Nanobody variants against a diphosphokinase

The target is 2-amino-4-hydroxy-6-hydroxymethyldihydropteridine diphosphokinase from Chloroflexota.

Target sequence: MIYLSLGSNLNDRFGNLQRAVDELQKHIKITALSPVFATQPWGDTDQPPFLNICVAAKSELAPHDLLDRIKTIEIEMGRQPSRHWGPRLIDIDILFYDKLVLRDEELTIPHPHLAERAFVLAPLAVIIPDFRHPQTGLSVQEMLEQVDLSSVERMVEMPFPTGHLEAV

Starting nanobody, numbered sequentially along its chain: EVQLVESGGGLVQPGGSLRLSCAASGFTFSSSSMSWVRQAPGKGLEWIGNISSSGSTNYNPSLQSLVTISRDNSKNTLYLQMNSLRAEDTATYYCARFRPQHHDLDYWGQGTTVTVSS

Here is the predicted structure of the unmutated complex.
Amino acid sequence: MIYLSLGSNLNDRFGNLQRAVDELQKHIKITALSPVFATQPWGDTDQPPFLNICVAAKSELAPHDLLDRIKTIEIEMGRQPSRHWGPRLIDIDILFYDKLVLRDEELTIPHPHLAERAFVLAPLAVIIPDFRHPQTGLSVQEMLEQVDLSSVERMVEMPFPTGHLEAV
Amino acid sequence: EVQLVESGGGLVQPGGSLRLSCAASGFTFSSSSMSWVRQAPGKGLEWIGNISSSGSTNYNPSLQSLVTISRDNSKNTLYLQMNSLRAEDTATYYCARFRPQHHDLDYWGQGTTVTVSS
């Protein structure tokens, strides 16, 4: 089982998340989608909040092949380093790959910052609250209890059709 | 110490071809992703493309037909092949180490200048 975080704060944010899910489904078997969460921006900018979801999937792709596929999807959706140094059309991050612990020049699994990120942990705790981090032994729910959630809000008006993905 | 040194720049006529090289040292090149970026005079940075450690490439769609990125892990060298060059391809060309998980470029070379002029 693999677990991904998806985020967008540029253009049609919900539409970007839906397109990313549709593209991922061509290559991995999505088994669950979290609700959409919003994270409010800091400061005096009028930037829209990030929308974030987490995805559970089964994959036959090895970790680096999954990473390469993710980068291809992000680029095909219009994310380019020179064009997107600021707001992000789409971010797709690998959080967990089963209980694998991997660290090399291209990829660290579990994601090195997931335990500090409320915008990751809030949606992730909806789908896998009892899953334990393979290095720390903390569950997703326990990690969630250690972060500040004041800037994160569940967007009940933006439901994904999660039941349809698990029927495959 | 991470070092990236570009070479192969110079003056070329419109319609010509050029191959840039980037010599890498101070890190495990064969397990790292790499990128090419350019900056035309008075313009911002323009991403050209990435290559993973396994040789998988992604390109800026506006440049995809004009460029090819390759690598030779035995020589710790990254390449940029450019064809059908135009005056607008005049720029300083940089190689950089790409961190795909962070989606950023953490070490940069000093660049090599390409001038396309008749």

Every structure and every effect on binding described here comes from computation, not experiment.

May I ask whether glycine in place of Ser33 is good or bad news for predicted binding? Very bad news. In the starting nanobody, the first parent, this CDR1 serine hydrogen-bonds to target Glu106. The mutant cannot be placed reliably on the target, perhaps because glycine removes the hydroxyl and loosens the loop.

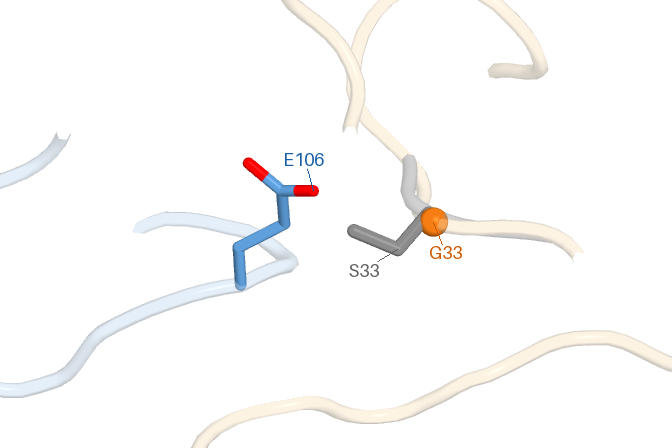
Glycine in place of Ser33 near target Glu106, with the old side chain gray, the new orange and target residues blue. Dashes in these pictures mark polar contacts in a single prediction; the text goes by what most predictions agree on, which may be fewer bonds.

Is predicted binding lower or higher with arginine in place of Ser32 and leucine in place of Gln101? Much lower. Ser32 in CDR1 only grazes target Glu105 and Glu106, while Gln101 in CDR3 rests against target Leu107 and Thr108, hydrogen-bonding to the latter's backbone. No dependable complex emerges, and neither substitution can be blamed alone.

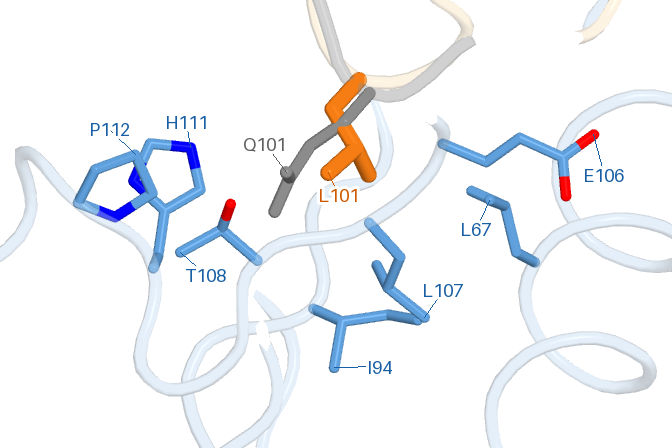
Leucine in place of Gln101, overlaid on the parent's pose, near target Leu107 and Thr108.

How does the mutant with aspartate in place of His103 fare against the parent? Far better in the prediction, and it becomes the parent. This CDR3 position trades contact with target Arg79 for a salt bridge to target Arg88, a charge pairing that plausibly helps. The binder's Trp47 also gains contact with target Trp85, and its Ser54 and Ser56 with target Asp68.

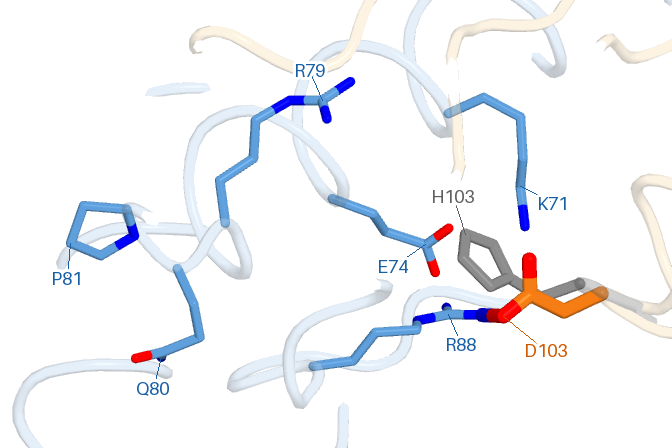
Aspartate in place of His103, with target Arg79 and Arg88.

Is arginine in place of Ser56 good or bad news for modelled binding? Very bad news. This CDR2 position keeps touching target Asp68 and adds a salt bridge to it, but the binder's Asp103 loses its bridge to target Arg88. An attractive local pairing may cost more elsewhere.

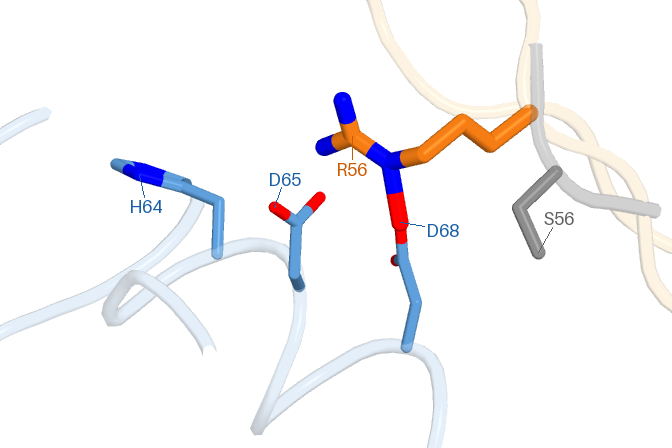
Arginine in place of Ser56, with target His64, Asp65 and Asp68.

Is computed binding lower or higher with histidine in place of Asn58? Lower. The CDR2 asparagine hydrogen-bonds to target Thr72 and lies against it and Ile75. Histidine keeps these contacts and reaches target Asp68 and Lys71, but the binder's Ser54 loses its bond to Asp68, which Ser56 takes up, and Pro100 loses its packing against Lys71. The ring may displace its neighbors.

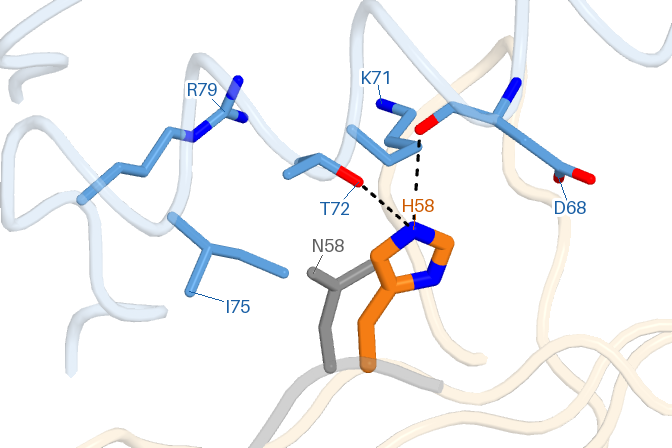
Histidine in place of Asn58, with target Asp68, Lys71, Thr72 and Ile75.

Could you describe how tyrosine in place of Ser54, with histidine in place of Ser56, compares with the parent? It is predicted to fare worse. In CDR2, Tyr54 leans on target His64 instead of hydrogen-bonding to Asp68, while His56 adds a bond to target Thr72. The binder's Trp47 also leaves target Trp85. The substitutions' effects cannot be separated.

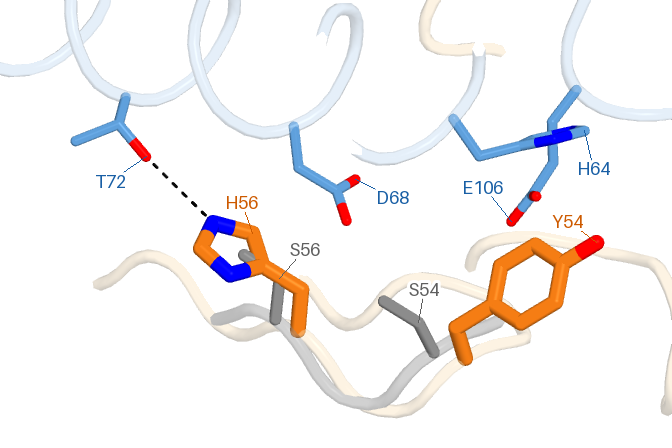
Tyrosine in place of Ser54 and histidine in place of Ser56, with target His64, Asp68 and Thr72.

Are leucine in place of Ser53 and phenylalanine in place of Ser56 good or bad news for predicted binding? Very bad news. Ser53 in CDR2 hydrogen-bonds to target Glu106, whereas leucine merely rests against it and His64. Phe56 stays against target Asp68. Depriving a carboxylate of polar partners is a likely cost, though either substitution could contribute.

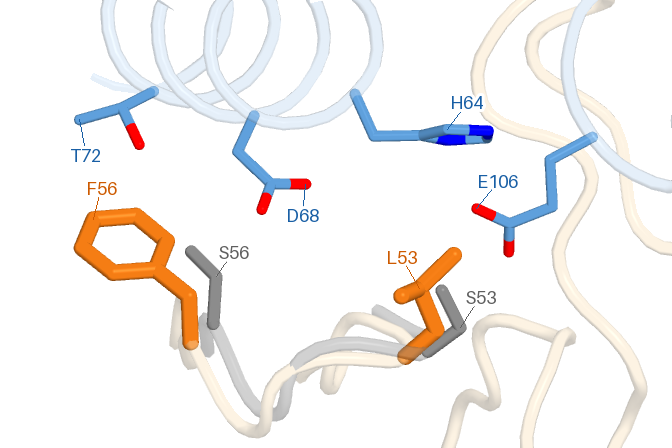
Leucine in place of Ser53 and phenylalanine in place of Ser56, with target His64, Asp68 and Glu106.

Is expected binding lower or higher with proline in place of Asn58? Lower. Proline still touches target Ile75 but cannot donate a hydrogen bond to target Thr72. As with histidine here, the binder's Ser54 also lets go of target Asp68, suggesting that asparagine suits the surrounding loop.

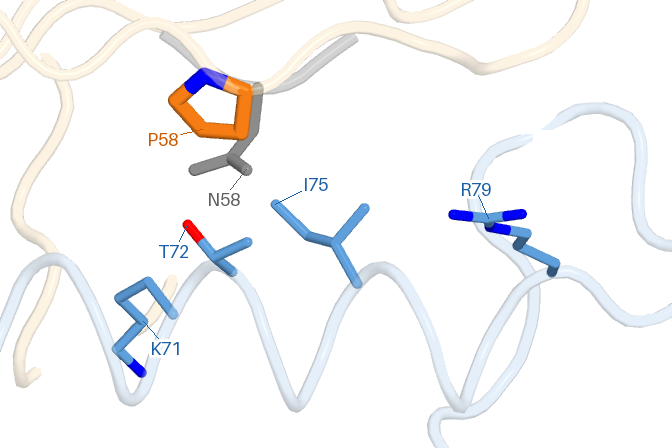
Proline in place of Asn58, with target Thr72 and Ile75.

How does leucine in place of Pro100 fare against the parent? Far worse in the prediction. The CDR3 proline nestles against target Leu67, Lys71 and Glu106, with a backbone hydrogen bond to Lys71. The mutant has no trustworthy bound arrangement, so the rigid ring may be what shapes this loop.

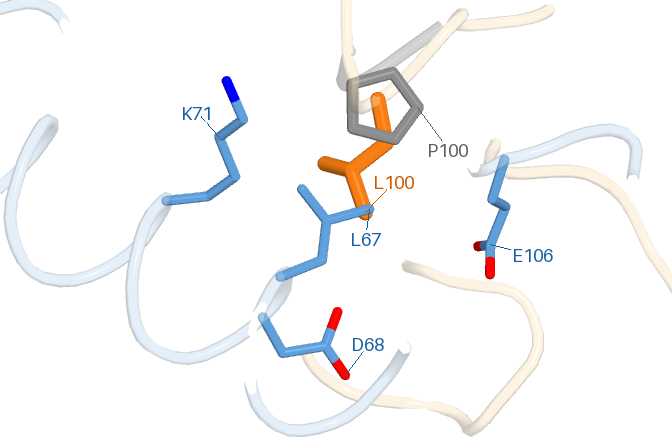
Leucine in place of Pro100, with target Leu67, Lys71 and Glu106.

May I ask whether glycine in place of Ser52 is good or bad news for computed binding? Very bad news. This CDR2 serine hydrogen-bonds to target Asp68, and without it the binder's placement is uncertain. The missing hydroxyl or the added flexibility could be responsible.

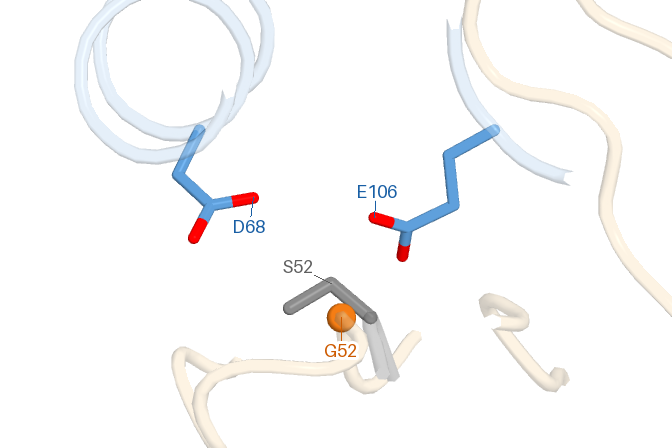
Glycine in place of Ser52, with target Asp68 and Glu106.

Is predicted binding lower or higher with leucine in place of Asn50? Neither; it is essentially the same, and the parent stays. Leucine firms up a glancing CDR2 contact with target Ile75, and the binder's Phe98 meets target Lys71. Its Trp47 loses target Trp85, however, which may cancel the gains.

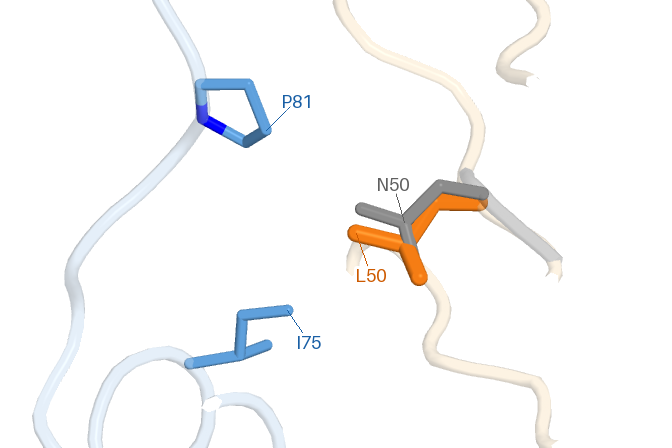
Leucine in place of Asn50, with target Ile75 and Pro81.

Could you say briefly how threonine in place of Asp103 compares with the parent? It is predicted to fare far worse. Threonine hydrogen-bonds to target Lys71, Glu74 and Arg79, but the Arg88 salt bridge disappears, as do the contacts with target Trp85 and Asp68 that arrived with aspartate. The new bonds apparently cannot compensate.

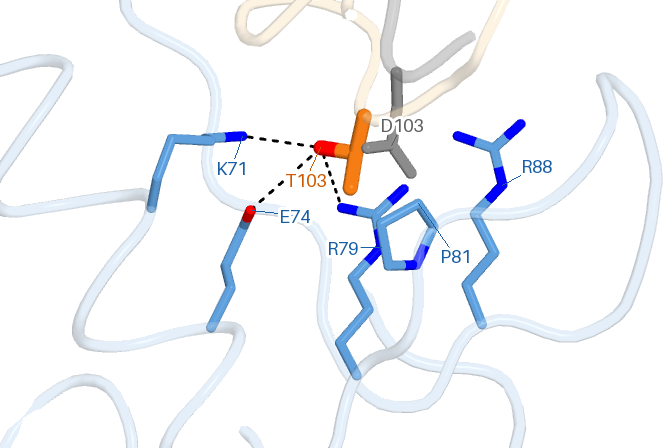
Threonine in place of Asp103, with target Lys71, Glu74, Arg79 and Arg88.

Is tryptophan in place of Asp103 good or bad news for modelled binding? Good news, and this mutant becomes the parent. Tryptophan gives up the salt bridge but spreads across target Lys71, Glu74, Ile75, Arg79, Gln80 and Pro81, hydrogen-bonding to Glu74. The binder's Leu105 also reaches target Pro81. Broad packing by the indole ring probably outweighs the lost charge pair.

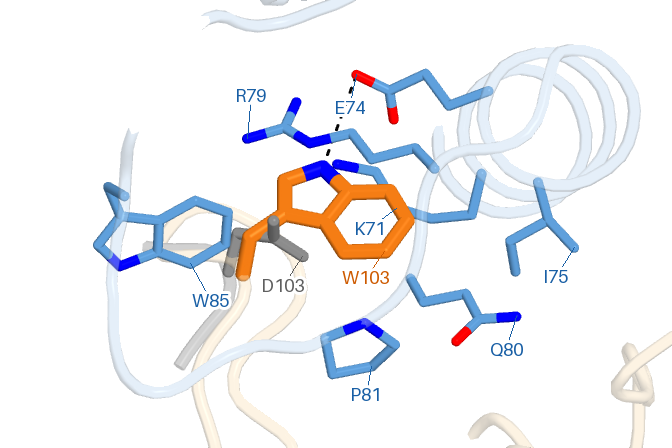
Tryptophan in place of Asp103, with target Lys71, Glu74, Ile75 and Arg79 through Pro81.

Is computed binding lower or higher with arginine in place of Ser31? About the same, so serine is kept. Either residue at this CDR1 position lies against target Glu105, and arginine forms no salt bridge despite its opposite charge.

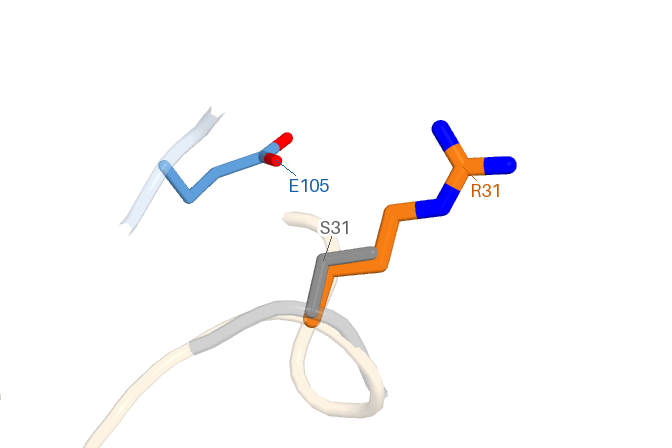
Arginine in place of Ser31, with target Glu105.

How does arginine in place of Ser33, with tyrosine in place of Ser56, fare against the parent? Far worse in the prediction. Arg33 replaces serine's side-chain hydrogen bond to target Glu106 with salt bridges to Glu106 and Asp68. Tyr56 adds a bond to target Thr72, while the binder's Ser54 loses its bond to Asp68. These contacts do not explain so large a drop.

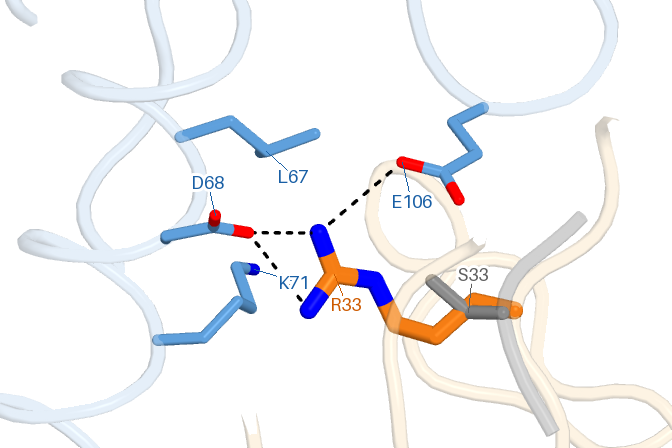
Arginine in place of Ser33, with target Asp68 and Glu106.

Is histidine in place of Ser32 good or bad news for expected binding? Very bad news. Histidine presses against target Glu105, which serine only brushes, but the binder's Ser53 loses its hydrogen bonds to target Glu106. Extra bulk in CDR1 seems to disturb the neighboring CDR2.

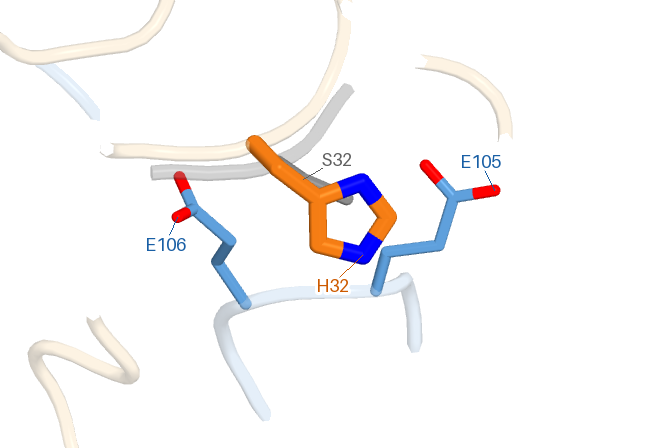
Histidine in place of Ser32, with target Glu105 and Glu106.

Is predicted binding lower or higher with proline in place of Thr28 and leucine in place of Gly55? Higher, and both are kept. Pro28 in CDR1 settles against target Glu105, which threonine hardly reaches, while CDR2 position 55 makes no lasting target contact before or after. The binder's Ser31 and Ser54 lose their contacts with target Glu105 and Asp68, respectively. The contacts leave the gain largely unexplained, and neither substitution can be credited alone.

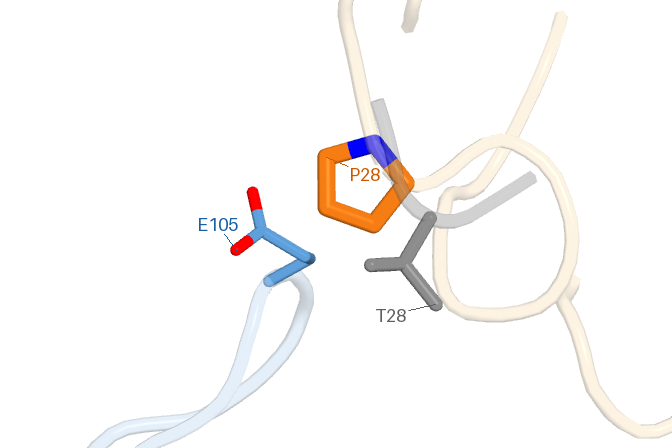
Proline in place of Thr28, with target Glu105.

The best design overall carries Pro28, Leu55 and Trp103, and is predicted to bind far better than the start.

Its sequence: EVQLVESGGGLVQPGGSLRLSCAASGFPFSSSSMSWVRQAPGKGLEWIGNISSSLSTNYNPSLQSLVTISRDNSKNTLYLQMNSLRAEDTATYYCARFRPQHWDLDYWGQGTTVTVSS

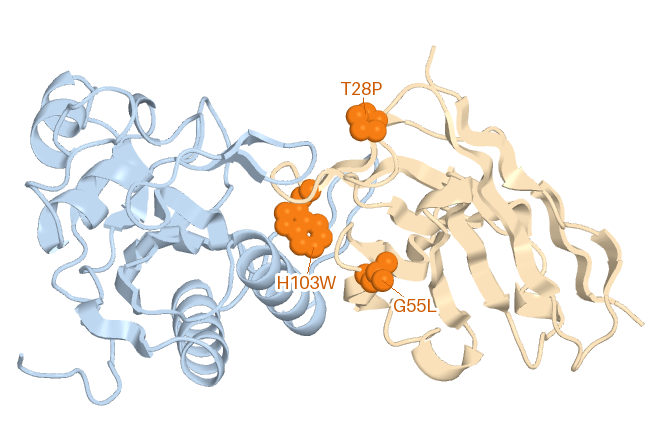
The final complex, with the target pale blue, the binder pale orange and side chains that differ from the start as orange spheres.

What does this target want from a binder? The predictions favor small hydroxyl side chains facing its acidic residues: binder Ser33 and Ser53 at target Glu106, and Ser52 at target Asp68. They favor the binder's Asn58 amide at target Thr72 and its rigid Pro100 against target Leu67 and Lys71. At binder position 103, tryptophan spanning the target's helix and adjoining loop does best, followed by aspartate. Binder Trp47, Arg97 and Gln101 add packing, a salt bridge to target Glu105 and a bond to target Thr108, respectively, though none is tested alone. Pro28 and Leu55 are favored as a pair.

The predictions argue against glycine at binder positions 33 and 52, against leucine at 100, and against bulk at 32 and 56, and possibly at 33, 53 and 54, where larger residues appear only in paired substitutions. They also give no assured reward for an extra salt bridge or hydrogen bond when existing contacts are lost in exchange.